The target is a bacterial galactosyldiacylglycerol synthase, possibly a single domain of it.

Target sequence: MEVRISDKATGASIGSVSREEFQFLVNQLEEESSTDADYFIDTATIDMLEDNGGSAMLVAILRAAVGESEGIDISWQQT

Starting nanobody, numbered sequentially along the chain: QVQLVESGGGLVQAGDSLRLSCAASGRTISSYAMAWFRQAPGKEREFVAAISWRGTFPYYADSVRGRFTISKDNAKNTVNLRMNSLKSEDTAIYYCAAASPNELDPDFWEEIADYWGQGTQVTVSS

Folding the sequences together gives this model.
Amino acid sequence: MEVRISDKATGASIGSVSREEFQFLVNQLEEESSTDADYFIDTATIDMLEDNGGSAMLVAILRAAVGESEGIDISWQQT
Amino acid sequence: QVQLVESGGGLVQAGDSLRLSCAASGRTISSYAMAWFRQAPGKEREFVAAISWRGTFPYYADSVRGRFTISKDNAKNTVNLRMNSLKSEDTAIYYCAAASPNELDPDFWEEIADYWGQGTQVTVSS
Repeated sequence: MEVRISDKATGASIGSVSREEFQFLVNQLEEESSTDADYFIDTATIDMLEDNGGSAMLVAILRAAVGESEGIDISWQQT
Repeated sequence: QVQLVESGGGLVQAGDSLRLSCAASGRTISSYAMAWFRQAPGKEREFVAAISWRGTFPYYADSVRGRFTISKDNAKNTVNLRMNSLKSEDTAIYYCAAASPNELDPDFWEEIADYWGQGTQVTVSS
């Protein structure tokens, strides 16, 4: 079973991740953030995920989605 | 020590909605992942939905996705399950559970759950 990650503003699919990759993201973002339900992903966030053992695929899809921008808000949906 | 008490069950007809609530006491649930399970007569207890420590990340069983919504209210120390478009297959005793690990994967939940409620009956007549 996989989880689809999307750009919240555009609705565009960023990619799909495994349940294990999604659980990693949950753990990292909830330990690093104190408040919001919507998560802003920027280059610093991606670097932290990579440093903390995020999979190559998870890191790659997020880097491609952020590209040259300051960052993106993401949403998710079970598939 | 955390005590969990479910409420909101009842007898409804197919297509109706219900809202279950699980009140926690003893500790705040802000550092617990919370889940709903259900058990129909003669069947094993099955995962329904889970929600992360902060309430940001829900996860649903396929059979309820799109119809049920789990939410968490840290101010009231409750977790809720809004059940829409109920079917006869949803008839079961619904249990609330709490786990210290911030875990959403159904496969680990019964092993890691620290606390279980006593359950509330939901009956959906067709």

Every structure and binding outcome here comes from prediction rather than measurement.

## Variant 1

Q: Binder T56 touches target A37, Y39 and W76; binder F57 sits against target F22, V26, E30, Y39 and W76; binder Y59 meets target R19 and Q78. How would the CDR2 replacements T56V, F57M and Y59S change the interaction?

A: They are predicted to weaken it, leaving no reliable placement. Losing two aromatic rings may reduce packing.

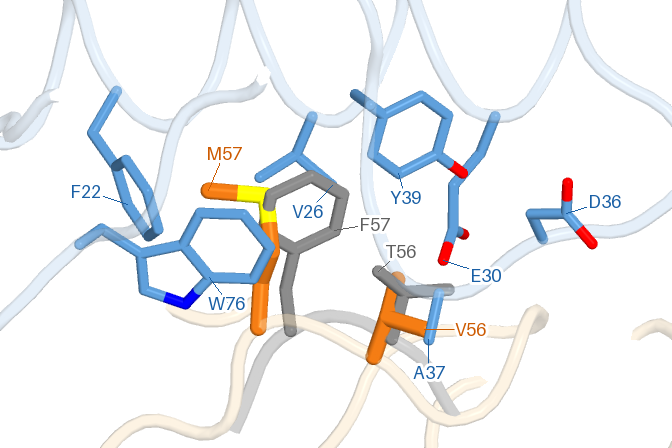
F57M and T56V overlaid on the parent pose (old side chains gray, new orange), with target F22, Y39 and W76 in blue. Dashes in these pictures mark polar contacts in a single prediction; the text follows the consensus of the predictions, so the two can differ.

## Variant 2

Q: Binder S52 hydrogen-bonds to target E30, which binder F57 also touches, and CDR3's D105 salt-bridges target R19. Are S52D, F57I and D105E likely to make the binder stickier?

A: No, it is predicted to be less sticky. Its contacts are uncertain, but aspartate at 52 could repel target E30.

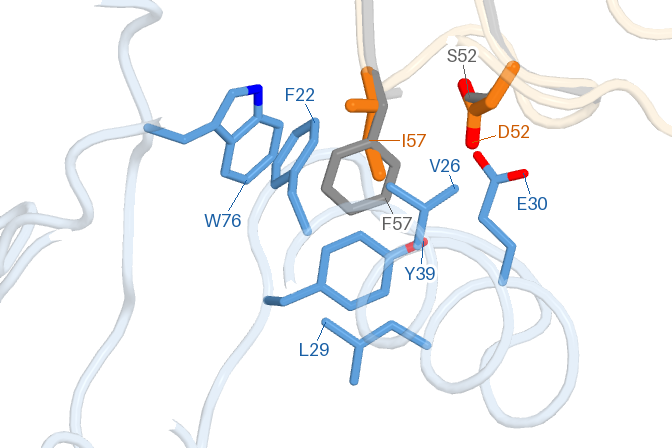
F57I and S52D overlaid on the parent pose near target V26, E30 and Y39.

## Variant 3

Q: Binder F57 faces the target's aromatic patch, binder N102 hydrogen-bonds to target Q23 and E30, and binder E103 grazes Q23. In what direction would F57Y, N102H and E103I move binding?

A: Downward, in the prediction. No clear binding arrangement emerges, and the three effects cannot be separated.

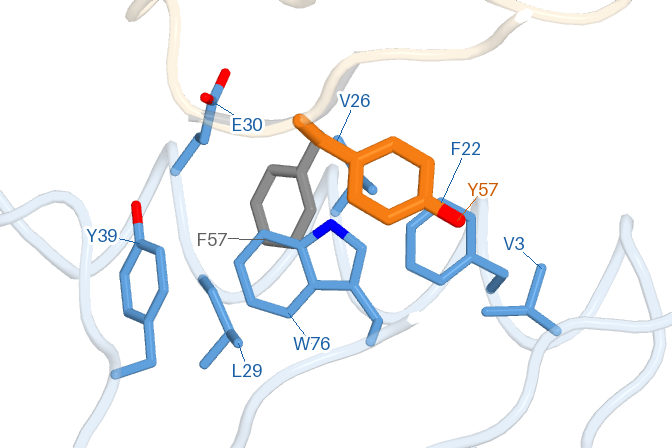
F57Y overlaid on the parent pose among target F22, Y39 and W76.

## Variant 4

Q: Binder N102 bonds to target Q23 through its backbone and E30 through its side chain. Does N102Q alone give better affinity than the parent sequence?

A: No, predicted affinity is poorer, with uncertain docking. Glutamine keeps the amide, but its extra carbon probably misaligns the bond to target E30.

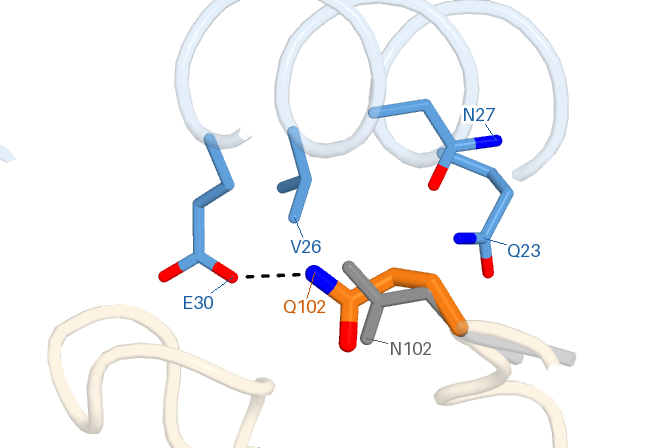
N102Q beside target Q23, V26 and E30.

## Variant 5

Q: Binder T56 rests on target A37, Y39 and W76, while binder E103 skims target Q23. What is the net effect of T56H and E103Q?

A: A predicted gain, and both join the parent sequence. H56 keeps target A37 and Y39 but loses W76, Q103 remains peripheral, and binder R54 leaves target S34. These contacts do not explain the gain, though shedding a negative charge may suit this acidic surface.

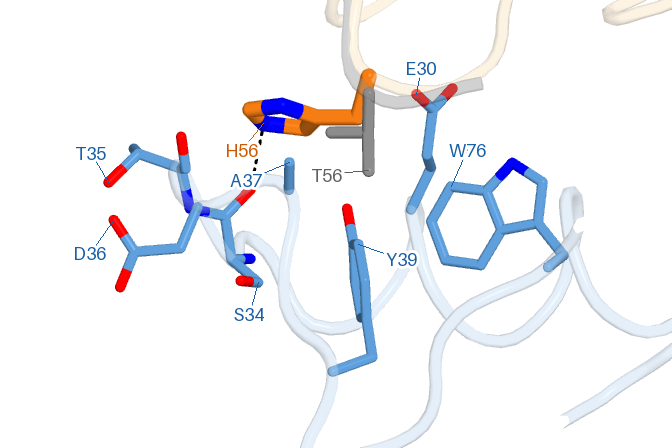
T56H near target A37, Y39 and W76.

## Variant 6

Q: Binder F57 covers the target's aromatic patch, and binder D105 and D107 salt-bridge target R19. What is the call on F57N, D105L and D107T: keep, cut or indifferent?

A: Cut; predicted binding worsens greatly, with no dependable pose. A polar amide probably suits the patch poorly, and both acidic partners of target R19 are gone.

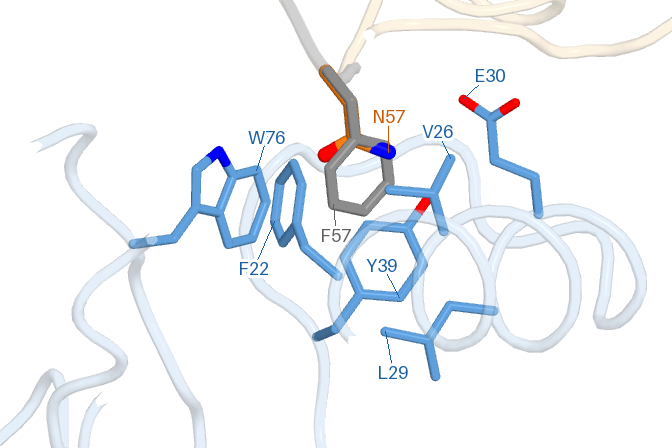
F57N overlaid on the parent pose near target F22, V26 and W76.

## Variant 7

Q: Binder S52 bonds to target E30, binder H56 touches target A37 and Y39, and binder F57 fills the adjoining patch. How would S52V, H56A and F57L change the interaction?

A: They would weaken it sharply in the model, leaving the contacts unresolved. Valine cannot supply serine's hydrogen bond, which may contribute.

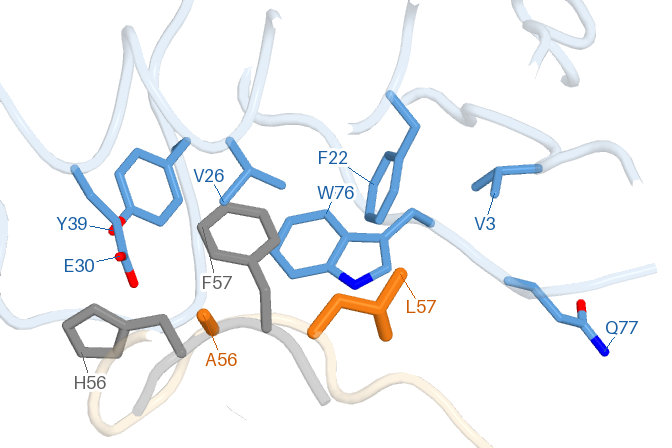
F57L and H56A overlaid on the parent pose near target E30, Y39 and W76.

## Variant 8

Q: Binder R54 hydrogen-bonds to target E30, and binder D107 pairs with target R19. Are R54W and D107K likely to make the binder stickier?

A: No, it is predicted to be far less sticky and cannot be placed reliably. Lysine plausibly turns attraction to target R19 into repulsion.

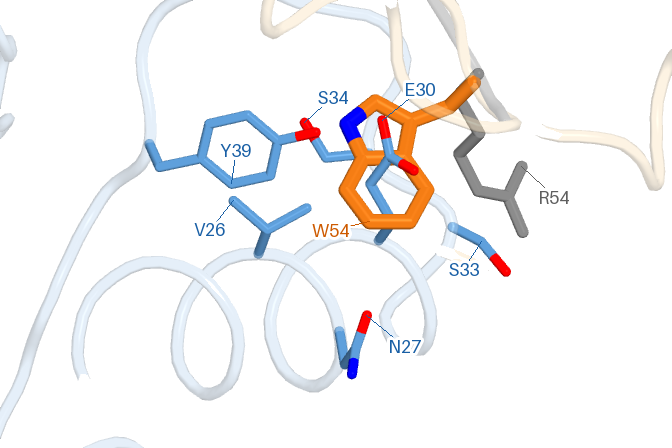
R54W overlaid on the parent pose near target E30, S34 and Y39.

## Variant 9

Q: Binder R54 holds target E30 with both backbone and side chain, and binder D105 pairs with target R19. Which way would R54P and D105L move binding?

A: Downward, as computed, with no settled pose. Proline lacks a backbone NH and leucine lacks a charge, so both attachments could suffer.

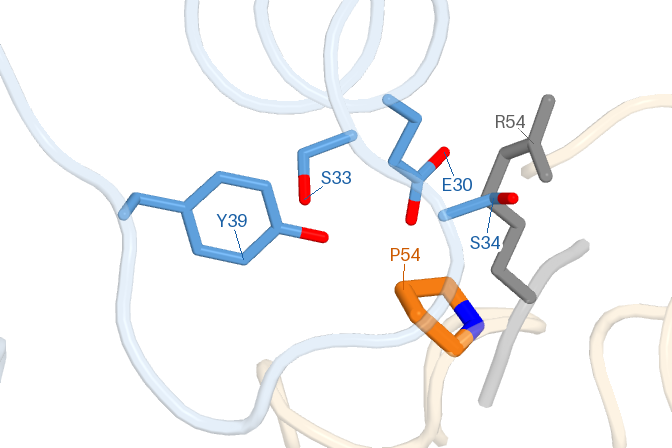
R54P beside target E30, S34 and Y39.

## Variant 10

Q: Binder F57 contacts target F22, V26, E30, Y39 and W76. Does F57L alone improve affinity?

A: Yes, predicted affinity is better, and F57L is carried forward. Leucine keeps target V26, Y39 and W76. Binder S31 and W53 now reach target E32, and binder R54's side chain switches from the backbone of target E30 to that of L29. Binder H56 and L104 lose target Y39 and V26, respectively. The smaller hydrophobic side chain may let the loops settle differently.

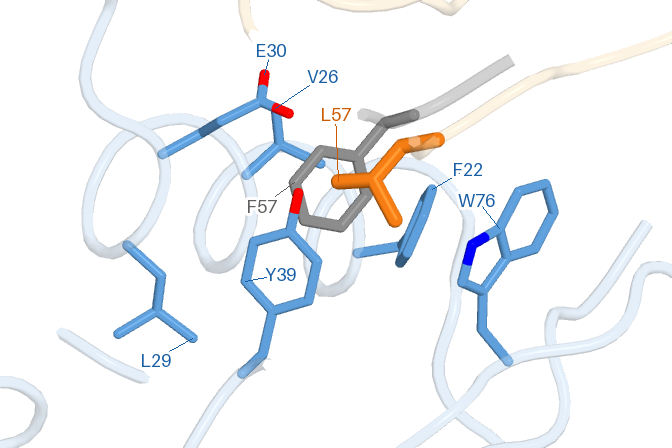
F57L among target V26, Y39 and W76.

## Variant 11

Q: CDR1's S30 brushes target E32, binder H56 bonds to target T35's backbone, and binder Y59 touches target M1, R19 and Q78. What is the net effect of S30K, H56V and Y59F?

A: A large predicted loss, with no trustworthy placement. Valine cannot keep histidine's hydrogen bond, though the other replacements may matter too.

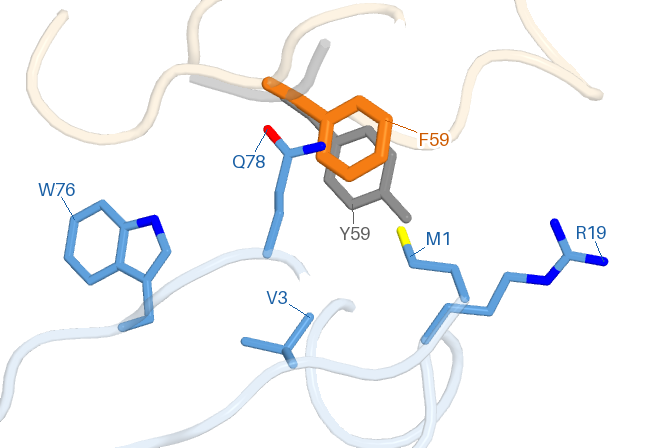
Y59F near target M1, R19 and Q78.

## Variant 12

Q: Binder H56 contacts target T35 and A37, binder L104 meets target F22 and Q23, and binder D105 pairs with target R19. For H56W, L104I and D105P, is it keep, cut or indifferent?

A: Cut; modelled binding is much worse and the geometry unclear. Proline removes a salt-bridging charge and may distort CDR3.

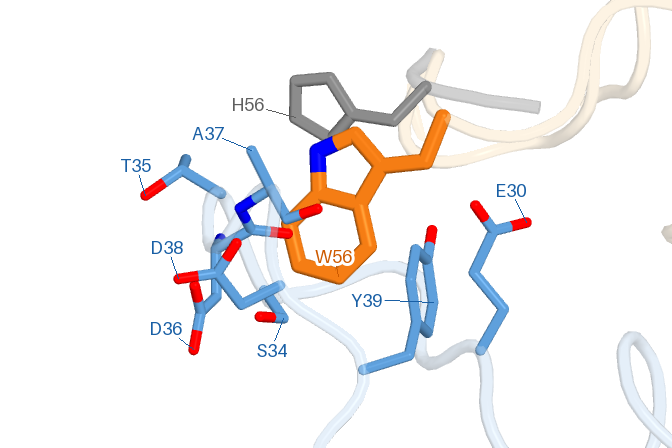
H56W overlaid on the parent pose near target T35, A37 and Y39.

## Variant 13

Q: Binder P58 in CDR2 leans against target W76. How would P58T change the interaction?

A: It is predicted to weaken it greatly, leaving no convincing pose. With leucine at 57, the loop may depend on proline's rigidity or packing.

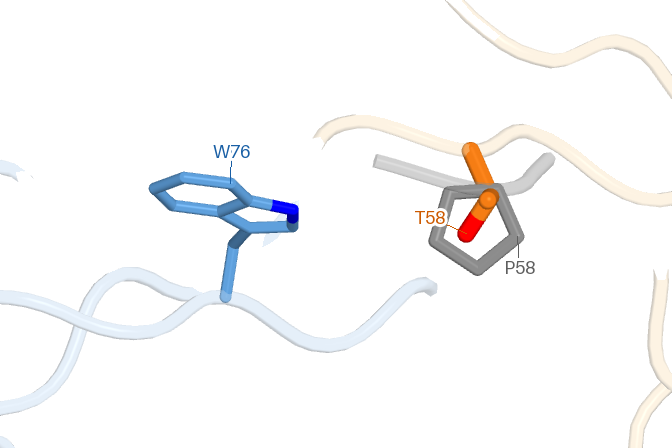
P58T beside target W76.

## Variant 14

Q: Binder L57 touches target V26, Y39 and W76, while binder N102 engages target Q23, V26 and E30. Are L57P and N102Y likely to make the binder stickier?

A: No, it is expected to be far less sticky. Its position is uncertain, but proline could bend CDR2 and tyrosine could crowd the target helix.

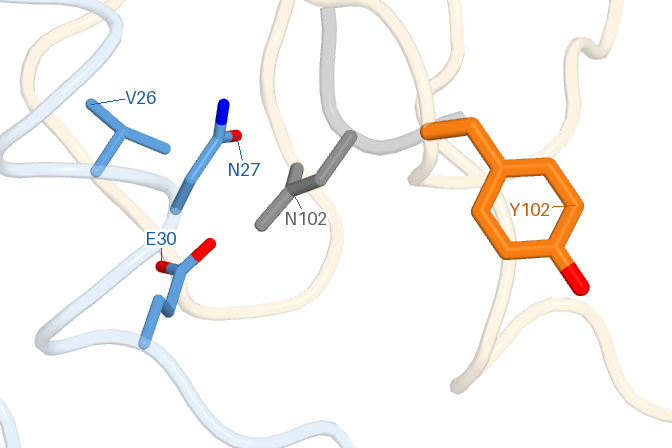
N102Y overlaid on the parent pose near target V26, N27 and E30.

## Variant 15

Q: Binder R54 hydrogen-bonds to target L29, E30 and D36, while CDR3's P101 has no lasting target contact. In what direction would R54F and P101K move binding?

A: Steeply downward in the prediction, with contacts undetermined. Losing arginine's side-chain bonds may hurt in this parent sequence, or losing proline may loosen CDR3.

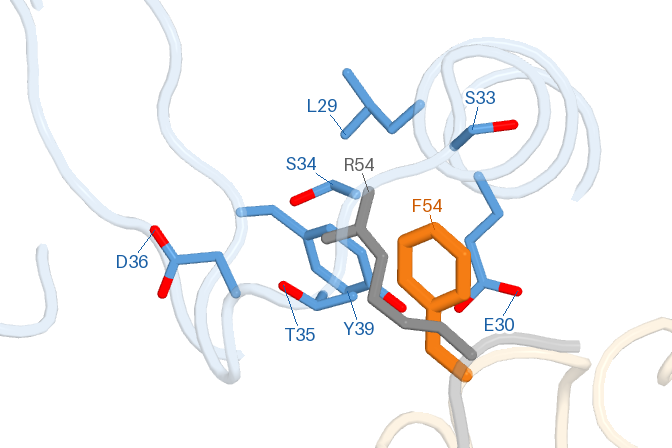
R54F near target L29, E30 and D36.

## Variant 16

Q: Binder L57 meets target V26, Y39 and W76, binder P58 also touches W76, and CDR3's I112 makes no consistent contact. Do L57F, P58T and I112V improve affinity?

A: Yes, computed affinity is better, and all three enter the parent sequence. F57 regains target F22 and E30, T58 only grazes the target, and V112 stays clear. Binder H56 gains hydrogen bonds to target E30 and Y39, while variant 10's added contacts disappear. Since P58T alone hurts, its effect apparently depends on context, plausibly residue 57.

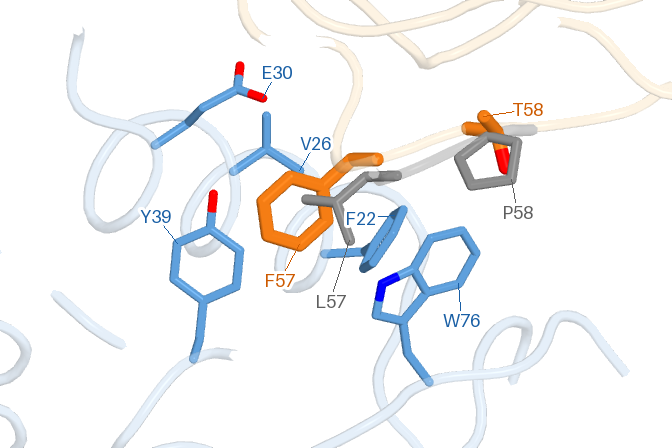
L57F and P58T near target F22, E30 and W76.

## Variant 17

Q: Binder H56 contacts target E30, S34, D36 and Y39; binder Y59 touches target R19, F22 and Q78; binder Q103 skims target Q23. What is the net effect of H56K, Y59L and Q103L?

A: A large predicted loss. K56 keeps target E30 and Y39 but loses S34 and D36, L59 trades target R19 for M1, and L103 stays marginal. Binder L104 also leaves target V26. The rings at 56 and 59 may fit better than flexible chains.

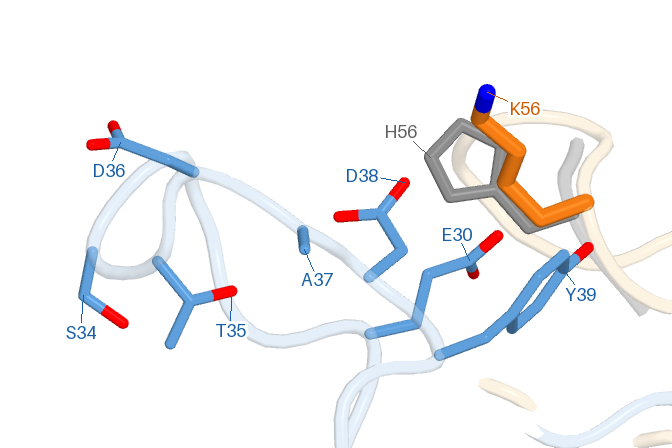
H56K near target S34, D36 and Y39.

## Variant 18

Q: Binder T58 lightly brushes target F22, W76 and Q78. What is the call on T58P: keep, cut or indifferent?

A: Cut; predicted binding worsens. P58 makes only glancing contact. Binder R54 gains a bond to target E30's backbone, but binder H56 and D105 lose their backbone bonds to target E30 and Q23, respectively. Beside F57, threonine may allow a better loop shape.

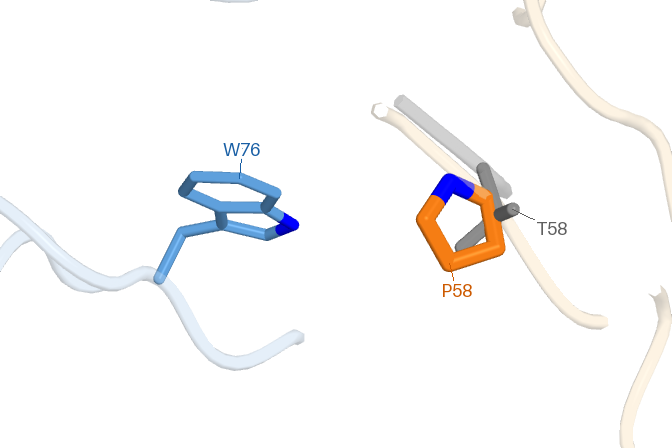
T58P beside target W76.

## Variant 19

Q: CDR1's Y32 has no steady partner on the target. Binder W53 and R54 make backbone bonds to target E30, and the arginine also contacts target E31 and E32. How would Y32F, W53R and R54F change the interaction?

A: They are predicted to strengthen it, and all three are kept. Both backbone bonds survive, F54 lies along target E30 to E32, binder H56 adds packing against E30, and F32 stays clear. R53 may preserve a helpful positive charge near the acidic loop, though no replacement is isolated.

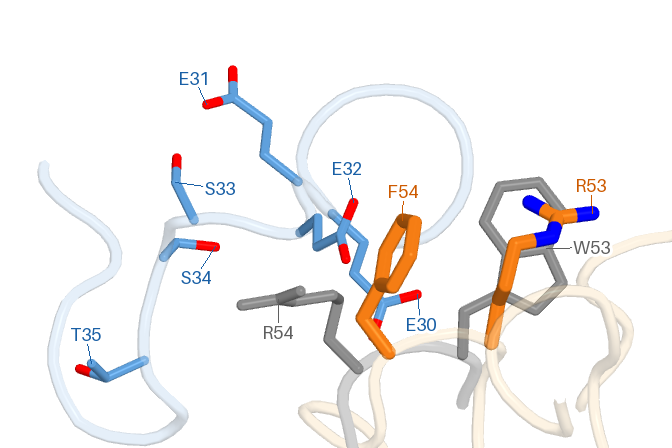
R54F and W53R beside target E30, E31 and E32.

## What the target wants

Variant 19 is the best overall, with far better predicted binding than the start and a moderately confident interface. It carries Y32F, W53R, R54F, T56H, P58T, E103Q and I112V.

Final sequence: QVQLVESGGGLVQAGDSLRLSCAASGRTISSFAMAWFRQAPGKEREFVAAISRFGHFTYYADSVRGRFTISKDNAKNTVNLRMNSLKSEDTAIYYCAAASPNQLDPDFWEEVADYWGQGTQVTVSS

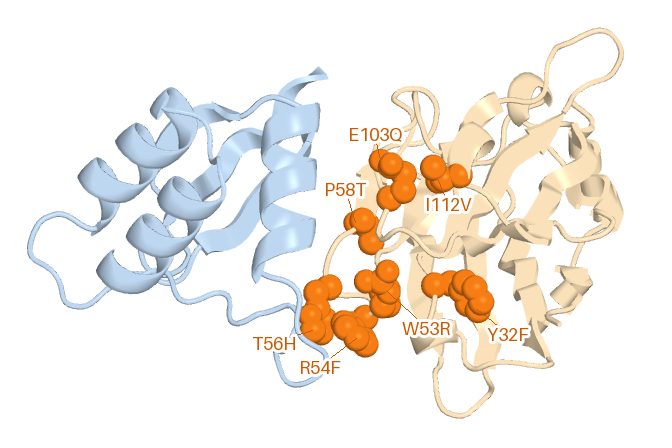
The final complex, with the target pale blue, the binder pale orange and changed side chains as orange spheres.

The predictions favor surrounding target E30 with hydrogen bonds from binder S52, N102 and the backbone of residues 53 to 56. They also favor a hydrophobic residue at binder 57 against target V26, Y39 and W76, either leucine followed by proline or, in the best design, phenylalanine followed by threonine. That design keeps binder H56 against target Y39, binder Y59 against target R19, F22 and Q78, and the acidic binder D105 and D107 paired with R19.

The predictions disfavor enlarging binder N102 or choosing residue 58 without regard to its surroundings. Variants that replace binder S52 or Y59, remove the acids facing target R19, or introduce proline into the contact loops also fare poorly, though most of that evidence comes from combined replacements.